Side-chain preferences of a minibinder against ZapA

A methionine stands out on a long, glutamine-rich helix of ZapA, a flexible nonpolar side chain in largely polar surroundings. ZapA is a bacterial cell division protein, here from Pseudomonadota, and the binder is a 92-residue miniprotein with two helices and an acidic tail. All structures and outcomes described here are computed, and none has been measured.

Target sequence: MKQIDVQIMQQSYVLTCPDGQEERVQEAVRRVDEAMTRIRDSGKVRSRERVAVLAALNMAFDVLDRDAQQAHMASAQAEMQALVQEQARQQPAKEVSEAARAEQQRQQELAEQLVLRLDQALESDSRLL

Starting binder sequence: SRELRRTRRQLRSLRSQARKLLQALKSPPVSPEALKQFRKMLKNQEADFDKLVSQQERARRREREEEEEEDEDEDEDRRRRPFELSEEDDDS

Predicted starting complex, target first:
Amino acid sequence: MKQIDVQIMQQSYVLTCPDGQEERVQEAVRRVDEAMTRIRDSGKVRSRERVAVLAALNMAFDVLDRDAQQAHMASAQAEMQALVQEQARQQPAKEVSEAARAEQQRQQELAEQLVLRLDQALESDSRLL
Amino acid sequence: SRELRRTRRQLRSLRSQARKLLQALKSPPVSPEALKQFRKMLKNQEADFDKLVSQQERARRREREEEEEEDEDEDEDRRRRPFELSEEDDDS
């Protein structure tokens, strides 16, 4: 454990920092400073205390949104896996109408296009390395 | 940036889901009831894709703007903050 000096909106603080975590602490300081500065620069809030509270609230909502999105994606993945498992346990219909076949083919084509779009979105980020 | 890495992870998760749905649709004939559920899932995956692409584009734009940081407070993106500050909520 060691102490480091940091500045947030031009005020100094001494923080206790675990060894090897200095870069993480400095990054956190930068984010808090940035969030507070954005609120100060909007010109609508004069109190440093209110700026800090609003910055903390904005950061808290970012965390809540991230957690909610992660929970949503995990739930969607679990639902997909369960549905695929149930489909695998069922025997295929012996006779299927022409309309049902056409619908399945159409959904298959849409799913193929979505996979291609996802591949493209992921490849464009990879190419920017 | 952490935002871009998080979005990439979410896109990979969605791609895995989309591939599973595609494999289920390539199987032998699927019952009409399963097709209805698969259609709902496909629409949900498409909506999730649109959200993630928008999130990716915003994160890329923010990263470019930080490189051009001489510009001051032309922040038109009030939808990105959950709170809008108002004069009536201040002590002023």

The methionine is Met80, and the starting binder lays its helices along both that stretch of the target and a later one bearing Leu114, Leu118 and Leu122. Each variant carries one or two swaps and is compared with the parent, the best design up to that point.

The first variant, M41Q, comes out ahead in the prediction. On the binder's second helix, Met41 rests against the target's Glu79, Met80 and Leu83. Glutamine keeps contact with Glu79 and Met80 and adds a hydrogen bond to the glutamate. A side chain of similar reach with a polar tip plausibly suits this boundary between charged and nonpolar surface. This variant becomes the parent.

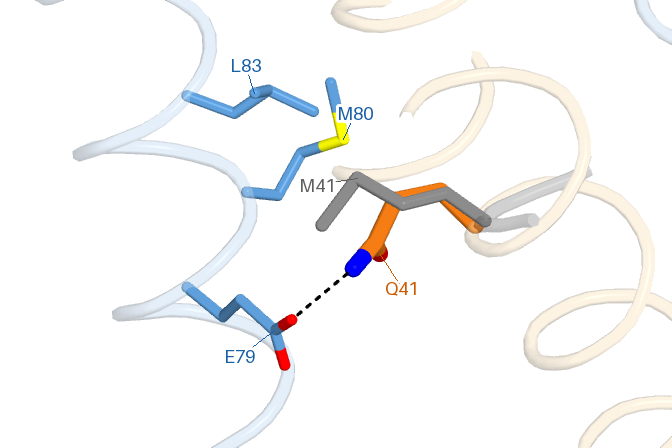
M41Q beside the target's Glu79, Met80 and Leu83, with the old side chain in gray, the new one in orange and target residues in blue. In every panel, a dashed line is a polar contact in that particular model; the text follows the consensus of the predictions, so the two can differ.

Pairing E3R with A24R gives a predicted loss. Both lie on the first helix, where Glu3 forms a salt bridge with the target's Arg31 and Ala24 only grazes its Gln87. Arg3 finds no stable partner, and Arg24 merely brushes Val84 and Gln87. The pose shifts, and the binder's Arg6, Gln17 and Lys20 lose contacts. Reversing a charge beside a target arginine is a likely cost, though the added bulk at position 24 may also matter.

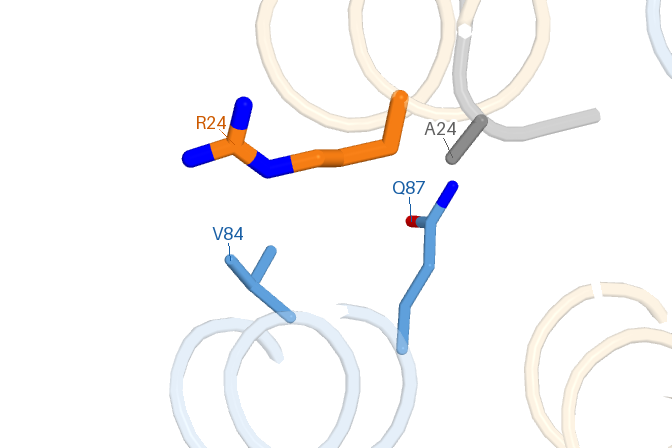
A24R with the target's Val84 and Gln87.

R8L and Q17I together are predicted to be beneficial. On the first helix, Arg8 packs against the target's Leu122 and Ser126 and hydrogen-bonds to the Leu122 backbone, whereas Leu8 simply lies against Asp125. Ile17 retains the contacts of Gln17 with the target's Ala76, Gln77 and Met80 and also reaches Met73, as the binder's Leu14 now does. A nonpolar side chain between the methionines is an appealing explanation, but neither swap is tested alone. Both join M41Q in the new parent.

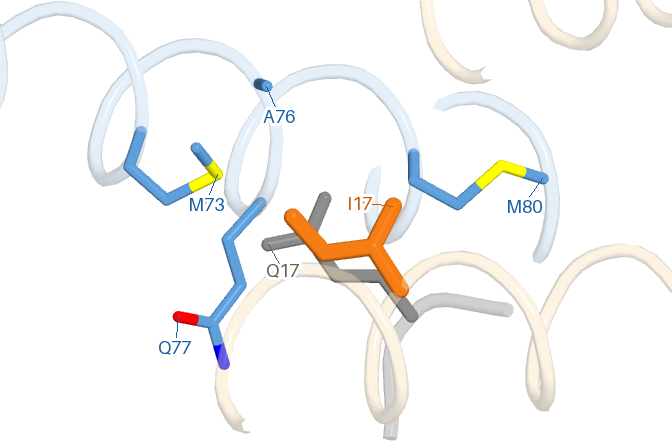
Q17I among the target's Met73, Ala76, Gln77 and Met80.

The variant with L25S and R39F falls far behind in the prediction. Leu25, near the end of the first helix, packs against the target's Gln107 and Gln108. Serine keeps the backbone hydrogen bond to Gln104 but no longer reaches Gln107. On the second helix, Phe39 trades the arginine's salt bridge with the target's Glu103 for packing on Gln107. The binder's Val30 also loses its backbone hydrogen bond to Gln104, suggesting that one or both swaps unsettle the turn between the helices.

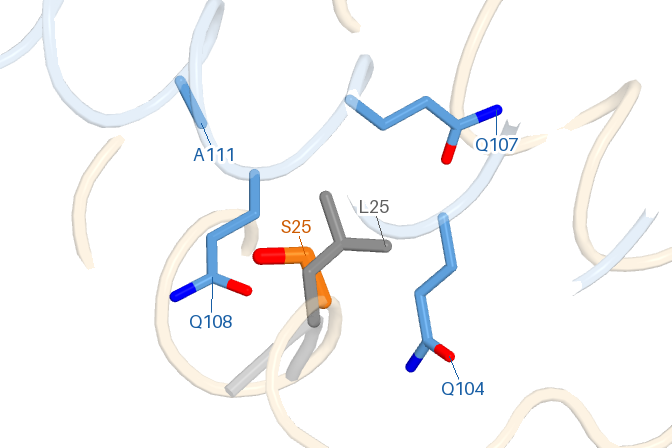
L25S with the target's Gln104, Gln107, Gln108 and Ala111.

K20Q is predicted to be neutral. Lys20, on the first helix, hydrogen-bonds to the target's Gln81, while glutamine bonds to Gln77 and leans on Met80. This glutamine-rich surface seems to offer interchangeable polar partners. Like any swap that brings no predicted gain, it is not carried forward.

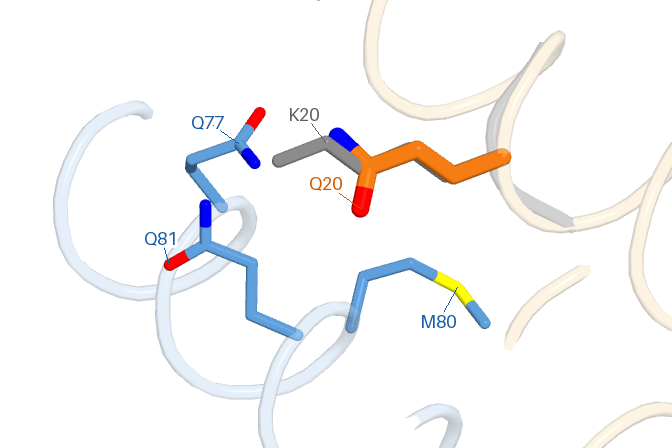
K20Q with the target's Gln77, Met80 and Gln81.

R60L leaves the prediction about where it was. Arg60, on the second helix, makes a hydrogen bond to the target's Ser124 and a salt bridge with Asp125. Leucine can make neither and scarcely reaches Asp125, while a distant salt bridge appears between the binder's Glu84 and the target's Lys44. The arginine's bonds may be worth little at this edge of the site, where water can compete for them.

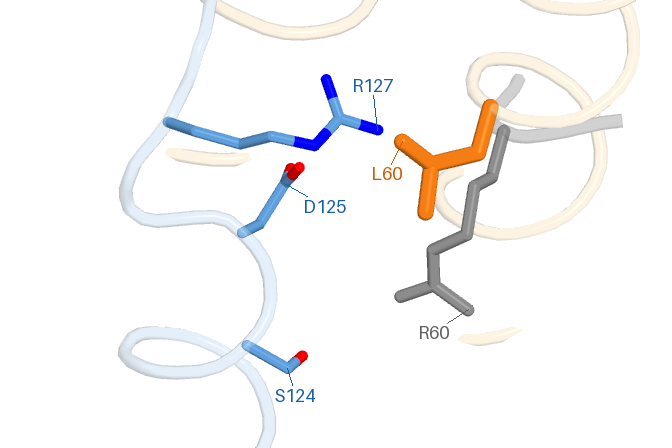
R60L near the target's Ser124, Asp125 and Arg127.

The combination of R6N and D91N brings neither a predicted gain nor a loss. Arg6, early in the first helix, lies against the target's Arg66 despite their like charges, and asparagine preserves the contact without the repulsion. Position 91, in the tail, has no lasting target contact with either residue. The charge clash is apparently a minor burden.

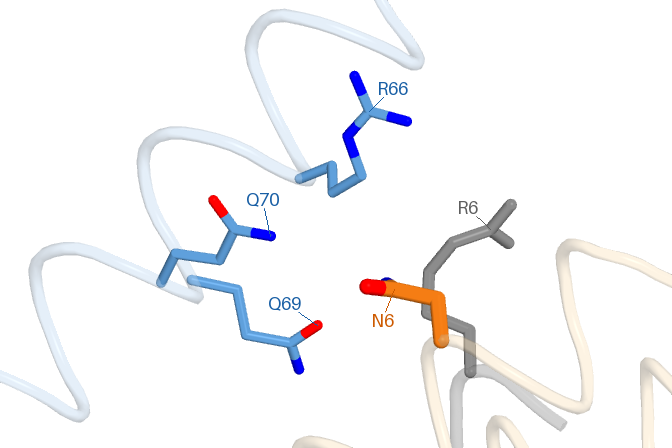
R6N beside the target's Arg66, Gln69 and Gln70.

With F38Y and Q41H, the variant comes out level with the parent. On the second helix, Phe38 packs against the target's Met80 and Gln87, whereas tyrosine settles on Leu83. His41 keeps Met80 but gives up the glutamine's contacts with Leu83 and Glu79, including the hydrogen bond. Unless the swaps offset each other, that bond is dispensable, and the earlier gain at position 41 may reflect polarity more generally.

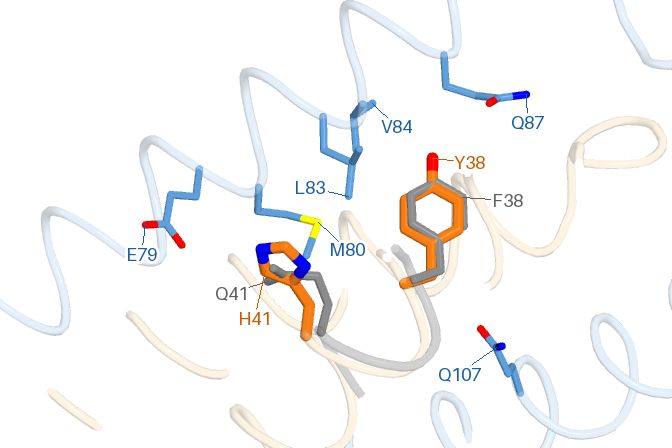
F38Y and Q41H with the target's Glu79, Met80, Leu83, Val84, Gln87 and Gln107.

R19K with R39K makes little difference to the prediction. Lys19, on the first helix, still packs against the target's Val115 but lacks the arginine's salt bridge with Asp119. Lys39 likewise loses the bridge to the target's Glu103 and stays near the like-charged Arg106. Neither bridge appears essential, so the earlier large loss more probably stems from shrinking Leu25 or from introducing the phenylalanine itself.

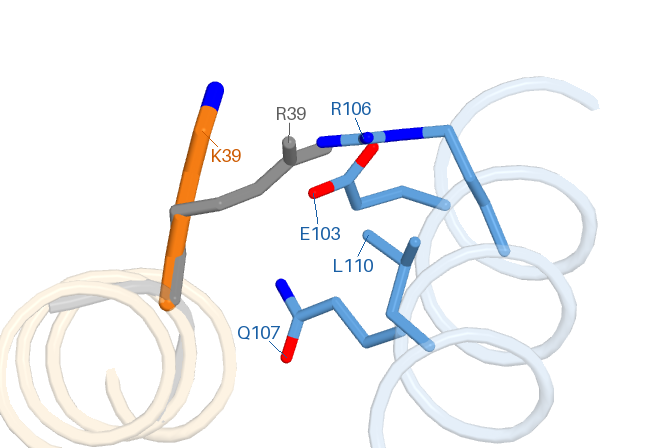
R39K with the target's Glu103, Arg106, Gln107 and Leu110.

A large predicted loss follows from L21I and P29S. On the first helix, leucine and isoleucine at position 21 both touch the target's Met80. In the connecting loop, Pro29 packs against the target's Val96, while serine only skims it and nearby residues. The binder's Val30 again loses its hydrogen bond to Gln104, and Lys26 leaves Gln108. Removing proline may loosen the loop, or the differently branched isoleucine may alter how the helix sits.

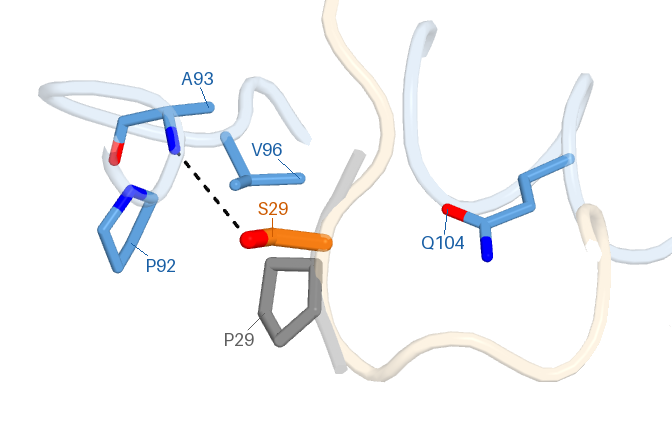
P29S near the target's Pro92, Ala93, Val96 and Gln104.

S86L registers as neutral in the prediction. Position 86 is in the binder's tail, and neither serine nor leucine holds a contact with the target. The added nonpolar surface seems to have nothing to cover.

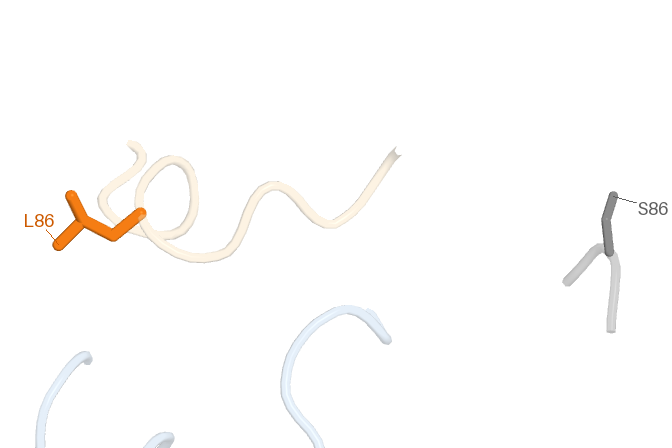
S86L, with the old binder laid onto the new pose and no target residue close enough to be drawn.

For A34L, the predicted standing is essentially unchanged. Ala34, early in the second helix, has no stable target contact, and leucine reaches the target's Gln87. The binder's Ser31 gains a hydrogen bond to Gln90, but its Leu14 slips from Met73 and its Lys20 from Gln81. There is room for a larger residue here, with no apparent net reward.

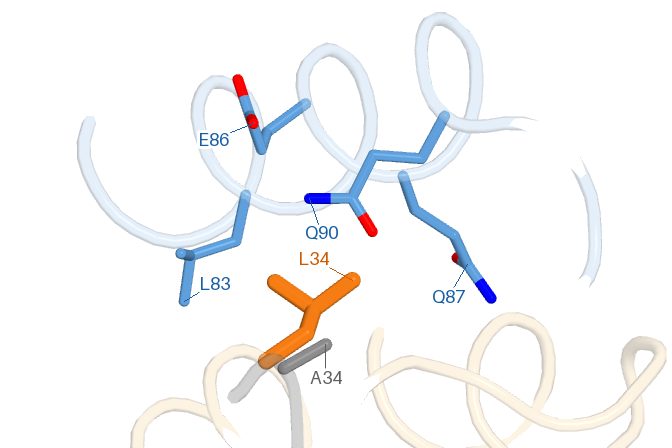
A34L with the target's Leu83, Glu86, Gln87 and Gln90.

Q10D also finishes even with the parent in the prediction. Gln10, on the first helix, rests on the target's Gln69. The shorter aspartate hydrogen-bonds to that residue and touches Met73, which suggests that either a neutral or an acidic polar group can serve here.

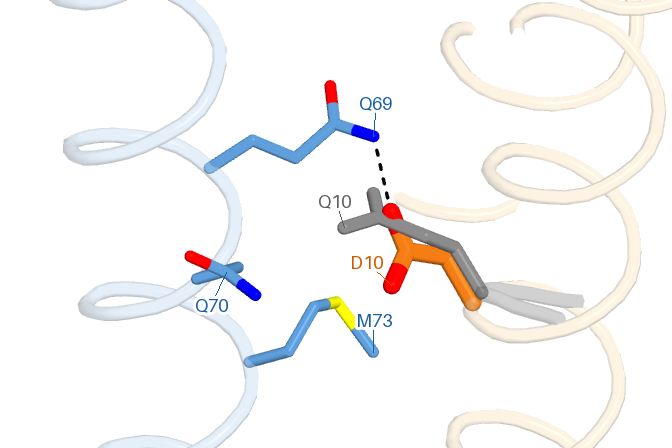
Q10D with the target's Gln69, Gln70 and Met73.

V30L combined with F38A is predicted to be deleterious. In the loop, Leu30 keeps the valine's packing and backbone hydrogen bond with the target's Gln104 and extends to Gln87. Ala38 gives up the ring's contacts with the target's Met80 and Gln87 and is only just within reach of Leu83. Since tyrosine is tolerated at position 38, lost aromatic bulk is the likelier cause, although the leucine cannot be excluded.

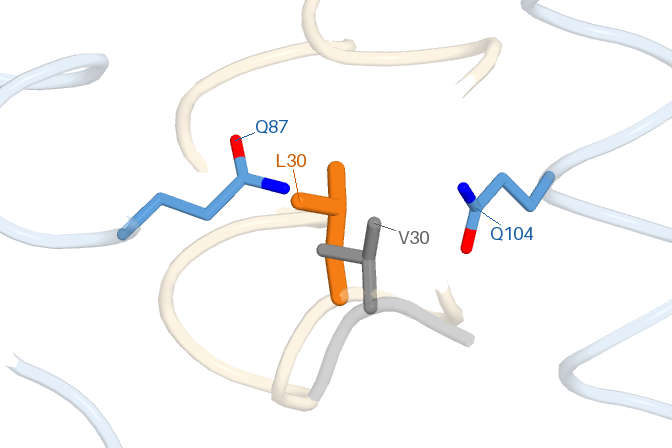
V30L with the target's Gln87 and Gln104.

Swapping in R2K and K26R has no clear predicted effect. At the start of the first helix, Lys2 stays against the target's Arg31 but loses the arginine's salt bridge with Glu27. At the other end, Arg26 retains the lysine's packing on the target's Gln108 and adds a bridge to Glu112. These changes may cancel, or each may simply count for little.

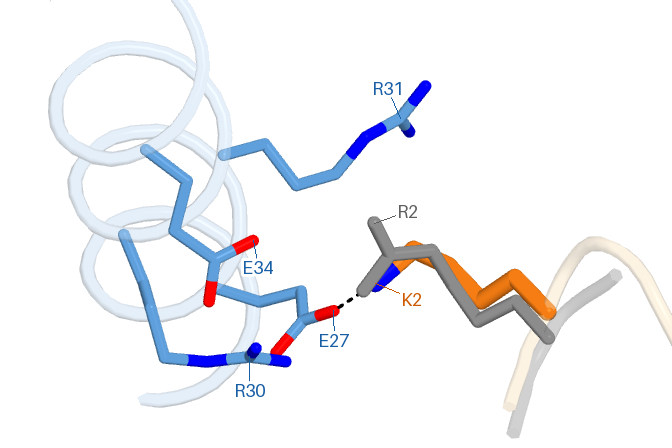
R2K near the target's Glu27, Arg30, Arg31 and Glu34.

K20R together with L21I comes out well behind in the prediction, a large loss. Arg20 exchanges the lysine's hydrogen bond to the target's Gln81 for packing on Met80, which Ile21 also touches, as leucine does. On the second helix, the binder's Phe38 moves from Gln87 to Leu83, and Gln41 loses packing on Glu79 and Leu83. The Gln81 bond also disappears in neutral variants, so suspicion falls on L21I, which features in two large predicted losses. Isoleucine branches close to the backbone and may fit poorly here, but it is never tested alone and its own contacts do not explain the result.

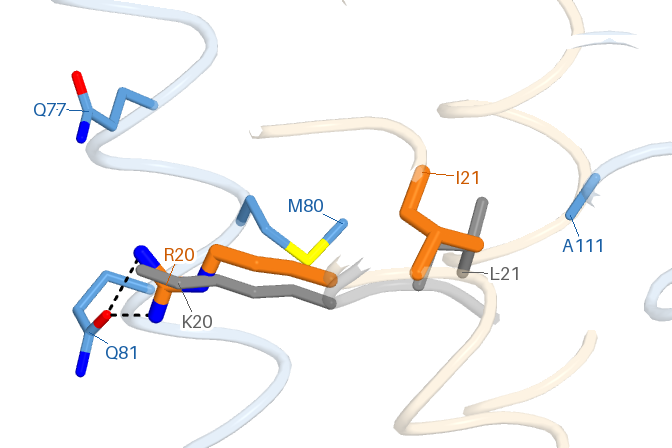
K20R and L21I with the target's Gln77, Met80, Gln81 and Ala111.

K26Q yields no appreciable predicted change. Glutamine packs against the target's Gln108 just as lysine does, and a salt bridge appears elsewhere between the binder's Asp50 and the target's Arg117. With arginine also tolerated, position 26 seems to accept long polar side chains regardless of positive charge.

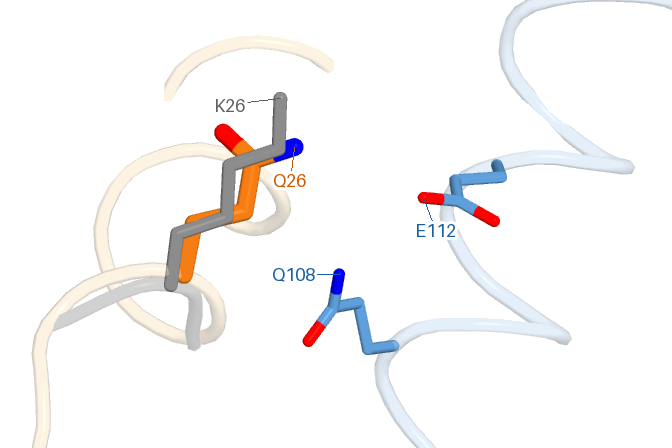
K26Q with the target's Gln108 and Glu112.

The best design overall is therefore the parent carrying R8L, Q17I and M41Q. It comes out ahead of the starting binder in the prediction, and its interface is modelled with confidence.

Final binder sequence: SRELRRTLRQLRSLRSIARKLLQALKSPPVSPEALKQFRKQLKNQEADFDKLVSQQERARRREREEEEEEDEDEDEDRRRRPFELSEEDDDS

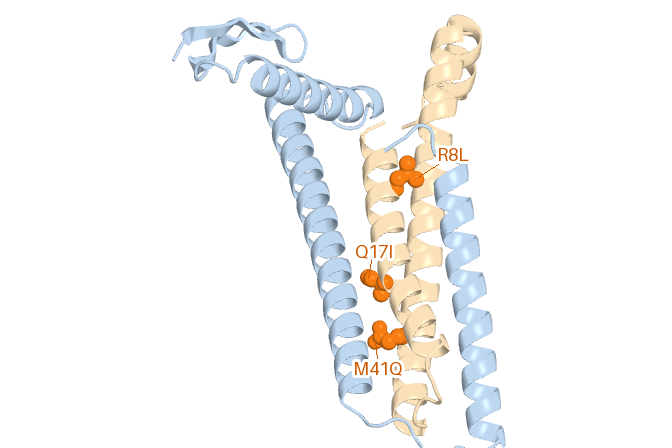
The final complex, with the target in pale blue, the binder in pale orange and the side chains that differ from the start as orange spheres.

For this target, the predictions favor nonpolar coverage of Met73 and Met80 with a polar rim. On the binder, that means isoleucine at position 17 (favored in combination with Leu8), leucine at 21, an aromatic ring at 38, and a polar residue such as glutamine at 41 beside the target's Glu79. The binder's Leu11, Leu14, Leu22, Leu42 and Phe49 cover the target's nonpolar stripe from Leu110 to Leu122, although no swap tests them. At the turn, the predictions favor keeping the binder's Leu25, Pro29 and Val30, with backbone hydrogen bonds to the target's Gln104.

The changes to avoid, each inferred from paired swaps, are isoleucine at binder position 21, small side chains at 25 or 38, serine at 29, phenylalanine at 39 and arginine at 3 or 24. Binder positions 2, 6, 10, 19, 20, 26, 34 and 60 and the tested tail positions accept substitutions with little predicted effect. Well-fitted packing appears to count for more here than an additional salt bridge or hydrogen bond at the periphery.